# Nanobody design against a DUF4829 domain-containing protein

The surface covered by the binder in this review combines a helix, several strands and nearby loops, including the end of the target chain. It belongs to a DUF4829 domain-containing protein from [Ruminococcus] torques, and the sequence used may be a single domain of that protein. All structures and outcomes here are computed, and none rests on a measurement.

Target: MPDCHVTSLHENDAGYAPLLQKYEDKGLETLIIDMDFYVEEDAEPGVFTPGTSYEGYSWMFTRESKDDTWTLEENGFLL

Starting nanobody: EVQLVESGGGLVQAGGFLRLSCELRGSTSEYPVTAWFRQAPGKEREFVAGMNYSGRYLEFVKGRFTISRDNAKSTVYLQMSSLKPEDTAIYFCARLDGYFINLRAEDYDYWGRGTQVTVSS

The two are predicted to dock like this:
Amino acid sequence: MPDCHVTSLHENDAGYAPLLQKYEDKGLETLIIDMDFYVEEDAEPGVFTPGTSYEGYSWMFTRESKDDTWTLEENGFLL
Amino acid sequence: EVQLVESGGGLVQAGGFLRLSCELRGSTSEYPVTAWFRQAPGKEREFVAGMNYSGRYLEFVKGRFTISRDNAKSTVYLQMSSLKPEDTAIYFCARLDGYFINLRAEDYDYWGRGTQVTVSS
């Protein structure tokens, strides 16, 4: 959304082994990206509360091989 | 077949309390996320609270609504306090087989029929 500002973005390679195992058993490569962001105070009300910072929003992707496009499988807060 | 059954809604005065229950019937995954959404007339369903398989949780109505669970009863609860007329809505229990507490209603796979909560002044 144009009313959100990403404040941190980094790859997460920790701790998700049971979730990832089902995809890795299928031969898929996995990638998890963690995102922190701020929603502007004048943003329209929606899923995210205006004027609020959110930390630890994760995006999990899979792909079949190194040269394939990533597919988004899950996203949300793990906490 | 997974079935979610909400209960505990009703009519309550402002400042009052309700506890909603969401009973899971049927098979469960190893990594369930259970969430409460609500929908007021003419509005989109909005996230209220959610809990992942490990008991970690997220609550958007801070200080007033609390999510909890009882695994022995396969039930997730929403304890509602200091209720206000703007809390009036149909409250839905939803389930996602995954790790992350997702805020988007369209990403949830299983839904209950909802329970009406009406808060009068």

Numbering is sequential along each chain, without an antibody scheme. The target site comprises helical P18 and L19; strand residues Y54, S58, M60 and E74 through F77; and loop residues Y16, V47, F48, L78 and L79. Every substitution is in the binder.

## 1. Y99F

The starting nanobody cannot be placed reliably on the target, so Y99 in CDR3 has no assignable partners. Removing its hydroxyl is computed to be strongly favorable, and the mutant becomes the current lead. F99 rests against target P18, L19 and K22, with a backbone hydrogen bond to target E74. The largely nonpolar helix patch probably suits a plain ring better than one whose hydroxyl needs a polar partner.

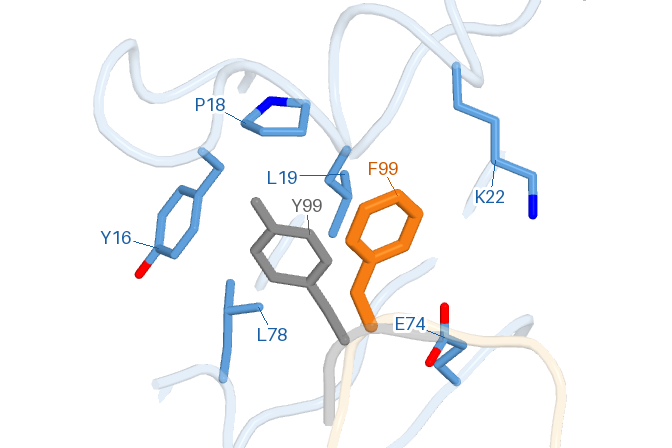
Y99F, with the old side chain gray, the new one orange, and target residues including P18, L19, K22 and E74 blue. These views use one predicted model apiece and draw its polar contacts as dashes; a bond that most other predictions lack is treated as absent in the text.

## 2. R56E+D97T+F100H+I101D

R56 in CDR2 touches target L79, while D97 in CDR3 has no steady partner. Nearby F100 lies against target L19, S58, M60 and E74 through L78, and I101 touches target L79 and pairs its backbone with that of F77. The predicted effect is strongly negative, and no dependable binding arrangement remains. Putting polar groups into hydrophobic contacts is a plausible cause, though no substitution is isolated.

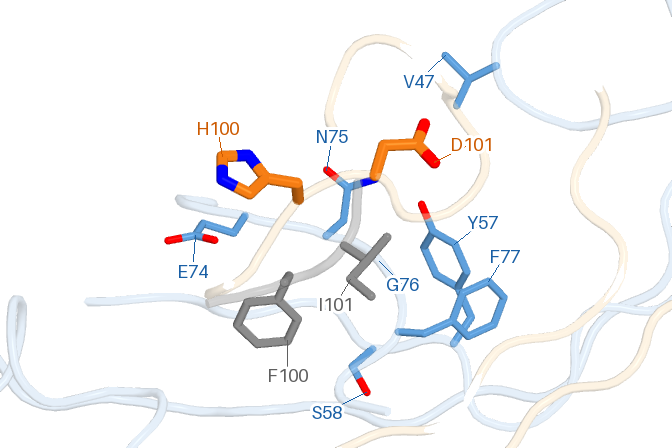
F100H+I101D beside target S58 and E74 through F77.

## 3. Y53M+L58N+I101L

In CDR2, Y53 grazes target P18 and L58 contacts target F77, whose backbone hydrogen-bonds to binder I101. The mutant is computed to be highly unfavorable, with its position on the target unresolved. Asparagine may be a poor partner for the F77 ring, but the other changes could matter as much.

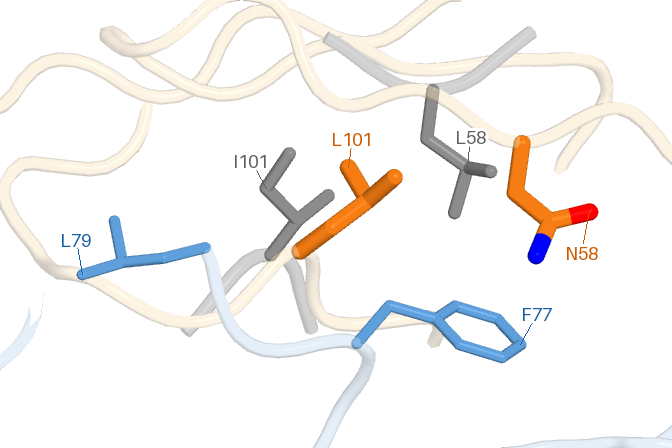
I101L+L58N near target F77 and L79.

## 4. R56P+Y57V+L103M

Binder R56 contacts target L79, which its CDR2 neighbor Y57 only brushes. L103 in CDR3 sits against target F48, Y57 and F77. The combination has a large negative predicted effect. P56 and V57 keep the earlier contacts, while M103 trades target Y57 for V47 and Y54. These contacts do not explain the loss, although proline might strain CDR2.

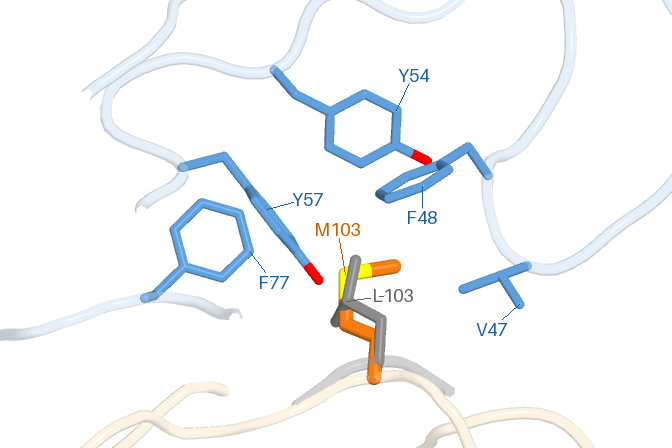
L103M among target V47, F48, Y54, Y57 and F77.

## 5. Y57T

Threonine replaces the binder tyrosine that skims target L79. This is computed to be very unfavorable, and the nanobody no longer has a reliable placement. So light a contact cannot readily account for that, which suggests an indirect effect on loop shape in this particular sequence.

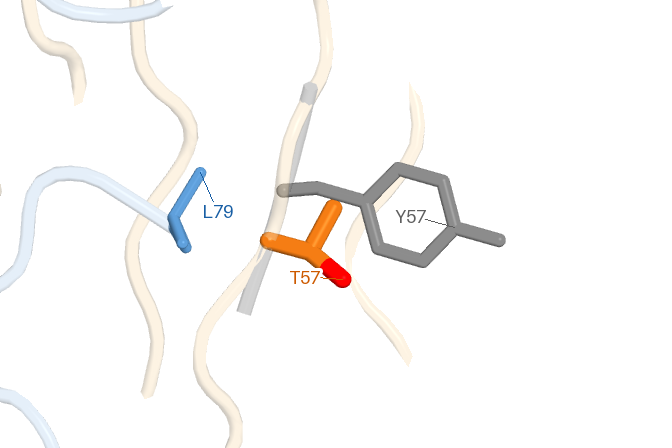
Binder Y57T next to target L79.

## 6. F99Y+F100L+I101L+L103Y

These CDR3 residues span the target site: F99 on the helix, F100 and I101 along the strand carrying F77, and L103 beside F48. The predicted effect is sharply negative, leaving no trustworthy complex. Restoring Y99 reverses the substitution of mutant 1 and probably contributes, but its share cannot be separated from the rest.

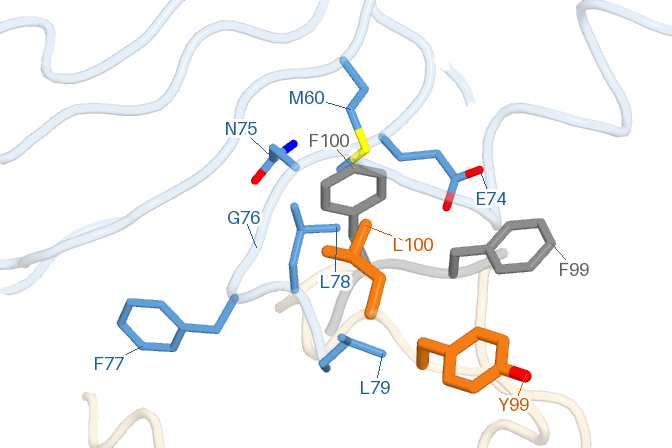
F100L+F99Y with target M60 and E74 through L79.

## 7. F100K

Lysine replaces the ring that lies between target L19, S58, M60 and the E74 to L78 stretch. The substitution is computed to be strongly unfavorable, and the binding geometry becomes uncertain. Target G76 has no side chain, so it likely leaves a flat spot that a ring covers well and a flexible, charged chain does not.

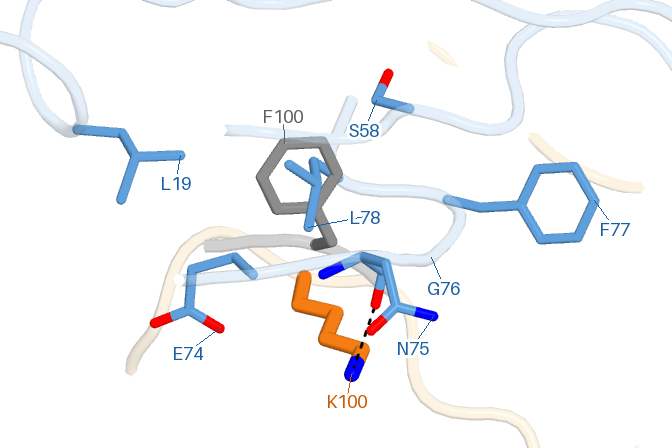
F100K against target L19, S58 and E74 through L78.

## 8. T34N+Y57T+N102Q+A105E

T34 in CDR1 and A105 in CDR3 make no lasting contact. Binder Y57 brushes target L79, and N102 in CDR3 touches target N75 and hydrogen-bonds to its backbone. The predicted effect is positive, and all four substitutions enter the current lead.

Q102 keeps the hydrogen bond, while binder N52 and R56 gain bonds to the backbones of target L78 and L79, respectively. F99 gives up target K22 and E74, and F100 gives up target M60. The binder may have settled into a slightly different position. Y57T, damaging alone, is tolerated in this company, so its effect appears to depend on context.

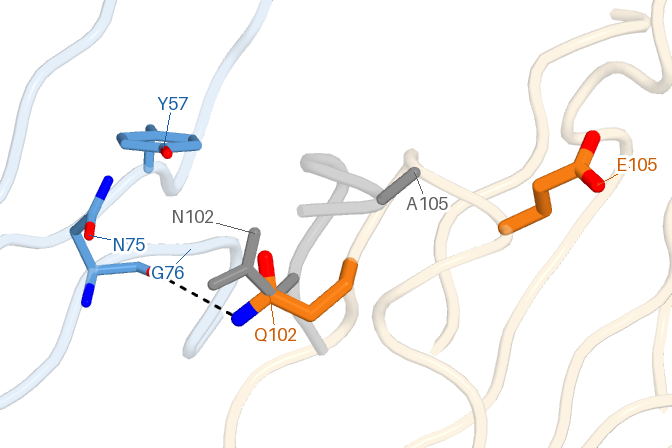
N102Q+A105E near target Y57, N75 and G76.

## 9. Y53W+T57M+R104E

Y53 now touches target P18 and hydrogen-bonds to the backbone of target G15. T57 grazes target L79, and R104 in CDR3 meets target V47. The mutant is computed to be favorable and becomes the current lead. W53 keeps P18 without the hydrogen bond, and M57 and E104 retain the earlier partners. A broader ring may cover proline better, but the contacts single out no cause.

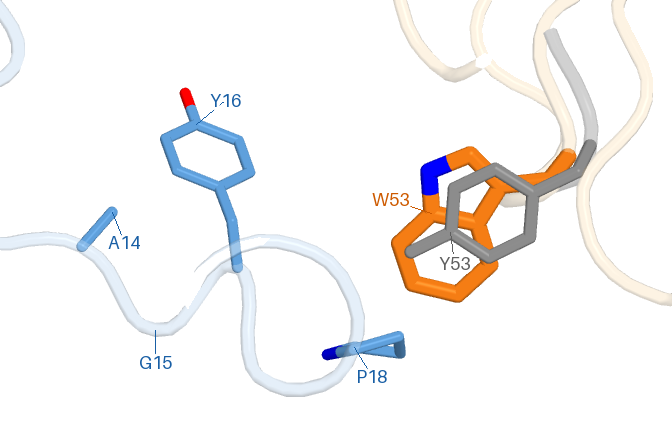
Y53W beside target A14, G15, Y16 and P18.

## 10. E104M

Methionine replaces the glutamate lying against target V47. The predicted effect is neutral, so the current lead keeps E104. M104 also touches V47, suggesting that this contact needs only the carbon stem the two side chains share.

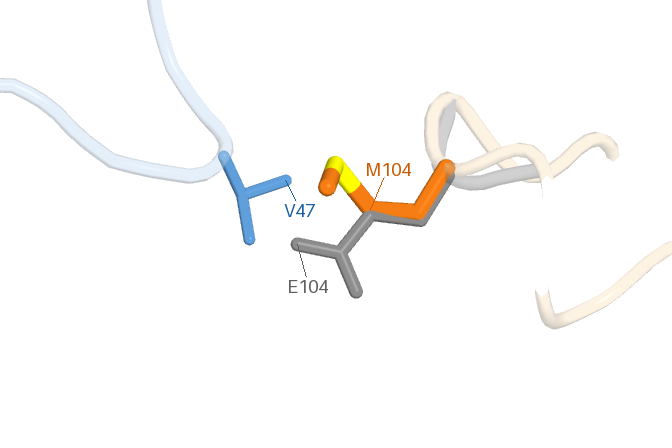
E104M next to target V47.

## 11. Y31F+R56W+F100V+E104L

Y31 in CDR1 contacts target P18, R56 touches and hydrogen-bonds to target L79, F100 covers the area around target G76, and E104 meets target V47. Together the substitutions are computed to be highly unfavorable. No reliable complex emerges. Valine is probably too small to replace F100, though the other changes may add to the damage.

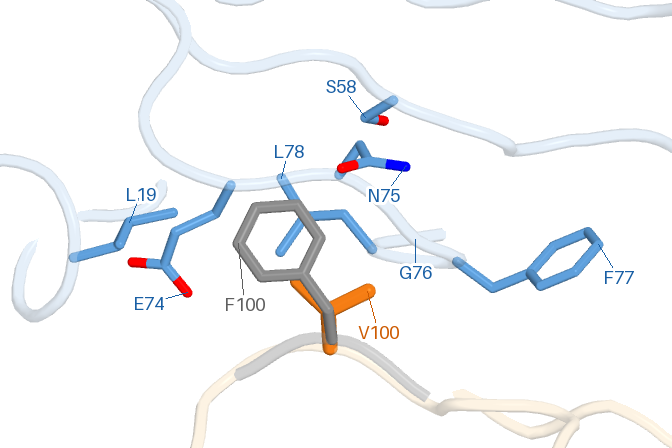
F100V, laid onto the earlier design's pose, with target L19, S58 and E74 through L78.

## 12. L58T

Binder L58 leans on target F77. Changing it to threonine has a negative predicted effect. T58 still reaches F77, framework residue F60 now joins it there, and F100 regains target M60. The shorter, more polar side chain presumably covers the ring less well, and the added contacts do not compensate.

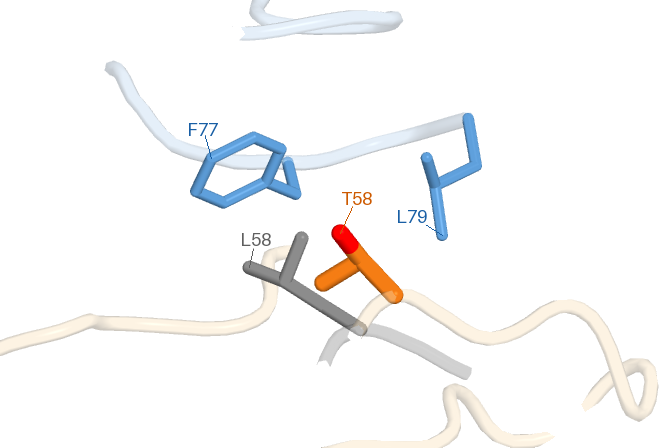
L58T near target F77 and L79.

## 13. L58V+L103M+E104R

L58 contacts target F77, L103 bridges target F48 and F77, and E104 touches target V47. The mutant is computed to be roughly equivalent to the current lead, which stays. V58 holds F77, M103 adds target Y54, and R104 has no steady partner. Elsewhere, binder F60 gains target T52 and F77, F100 gains target M60, and W53 leaves target P18. Aliphatic replacements at 58 and 103 seem tolerable, although gains and losses may be canceling.

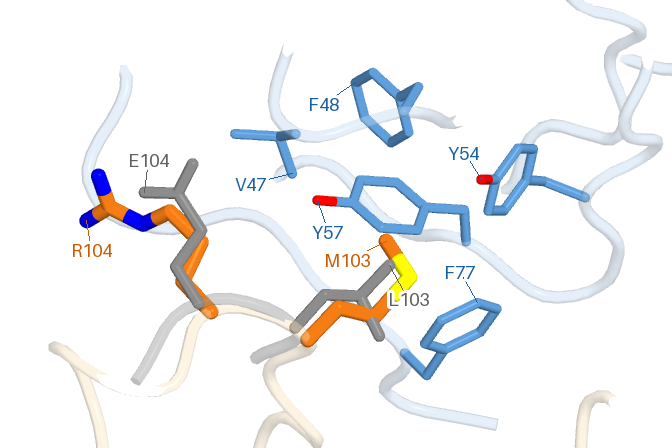
L103M+E104R with target V47, F48, Y54 and F77.

## 14. W53M+M57L+I101F

W53 rests on target P18, M57 skims target L79, and I101 makes its backbone hydrogen bond to target F77. Here the predicted effect is strongly negative. Those contacts persist, F101 presses against target F77, L78 and L79, and binder L58 reaches L79, but binder N52 loses its bond to L78. The bulky ring may displace the target's tail, although losing W53 could also be costly.

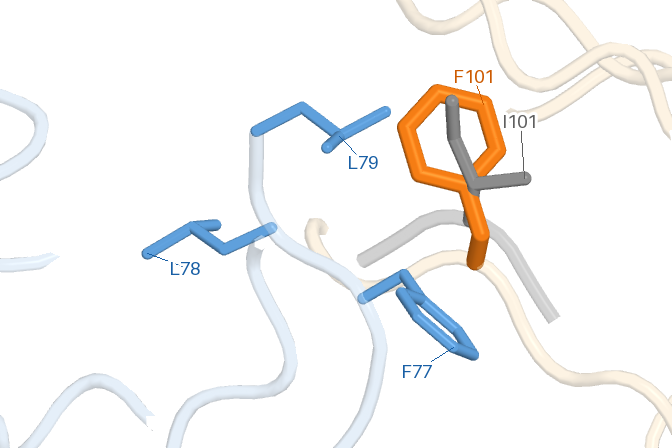
I101F against target F77, L78 and L79.

## 15. I101Y

Tyrosine replaces the isoleucine whose backbone pairs with target F77. This substitution is computed to be very unfavorable, and the nanobody cannot be positioned with confidence. Together with mutant 14, it suggests that an aromatic ring fits poorly beside this backbone pairing.

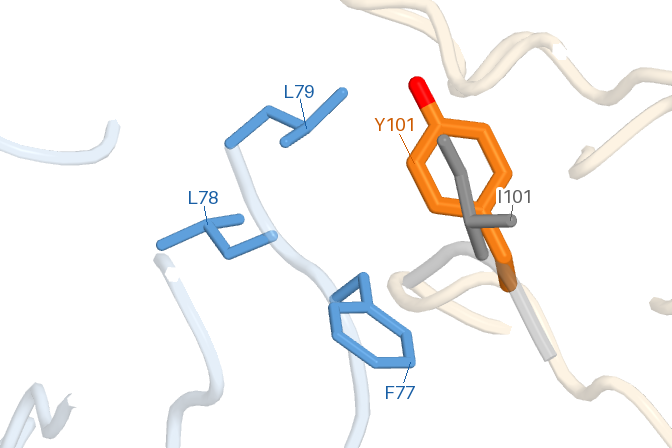
I101Y beside target F77, L78 and L79.

## 16. L103Y

L103 sits against target F48 and F77. With tyrosine there, the predicted effect is large and negative. Y103 keeps F77 but exchanges F48 for target Y54. Binder F60, F100 and E104 lose target Y54, S58 and V47, respectively. The rigid ring probably fits badly among the target's aromatics and pushes neighboring contacts apart.

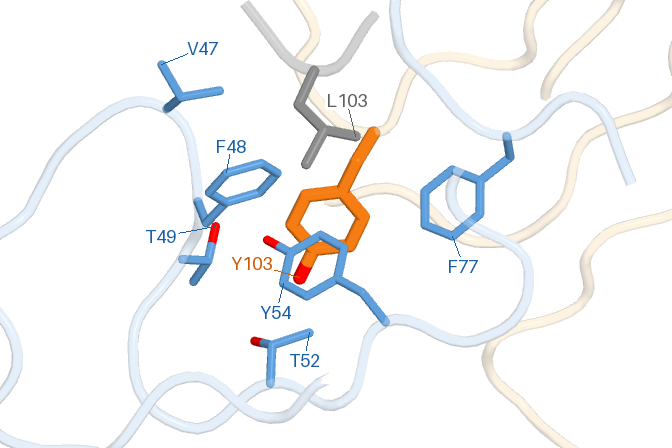
L103Y among target V47, F48, Y54 and F77.

## The final design and what the target favors

The best design is mutant 9, which carries T34N+Y53W+Y57M+Y99F+N102Q+R104E+A105E relative to the start. It is computed to be far more favorable than the starting nanobody, with moderate confidence in its interface.

Final nanobody: EVQLVESGGGLVQAGGFLRLSCELRGSTSEYPVNAWFRQAPGKEREFVAGMNWSGRMLEFVKGRFTISRDNAKSTVYLQMSSLKPEDTAIYFCARLDGFFIQLEEEDYDYWGRGTQVTVSS

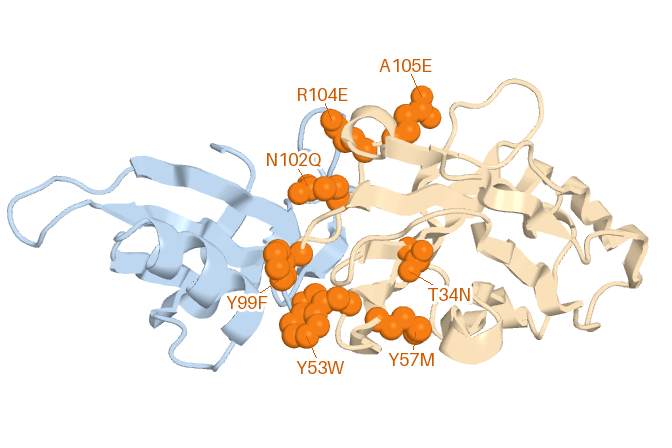
The whole final complex, with the target pale blue, the binder pale orange, and side chains that differ from the start as orange spheres.

The predictions favor a hydrophobic CDR3 laid along target E74 through F77. Phenylalanine is preferred to tyrosine at binder 99, against target P18 and L19, and every mutant that replaces F100 fares far worse. Isoleucine is the best-supported choice at 101, where the backbone pairs with target F77. Q102 hydrogen-bonds to the backbone of target N75, and position 103 suits leucine, or possibly methionine, against target F48 and F77.

Around this core, binder Y31 and W53 cover target P18, a nonpolar residue at 58 meets target F77, and binder F60 meets target Y54. N52 and R56 supply hydrogen bonds to the backbone of the target's tail. Position 104 accepts either glutamate or methionine, whereas binder 57 needs checking in each new sequence despite its light contact. The predictions argue against lysine at 100, aromatic rings at 101 or 103, and small polar side chains at 58.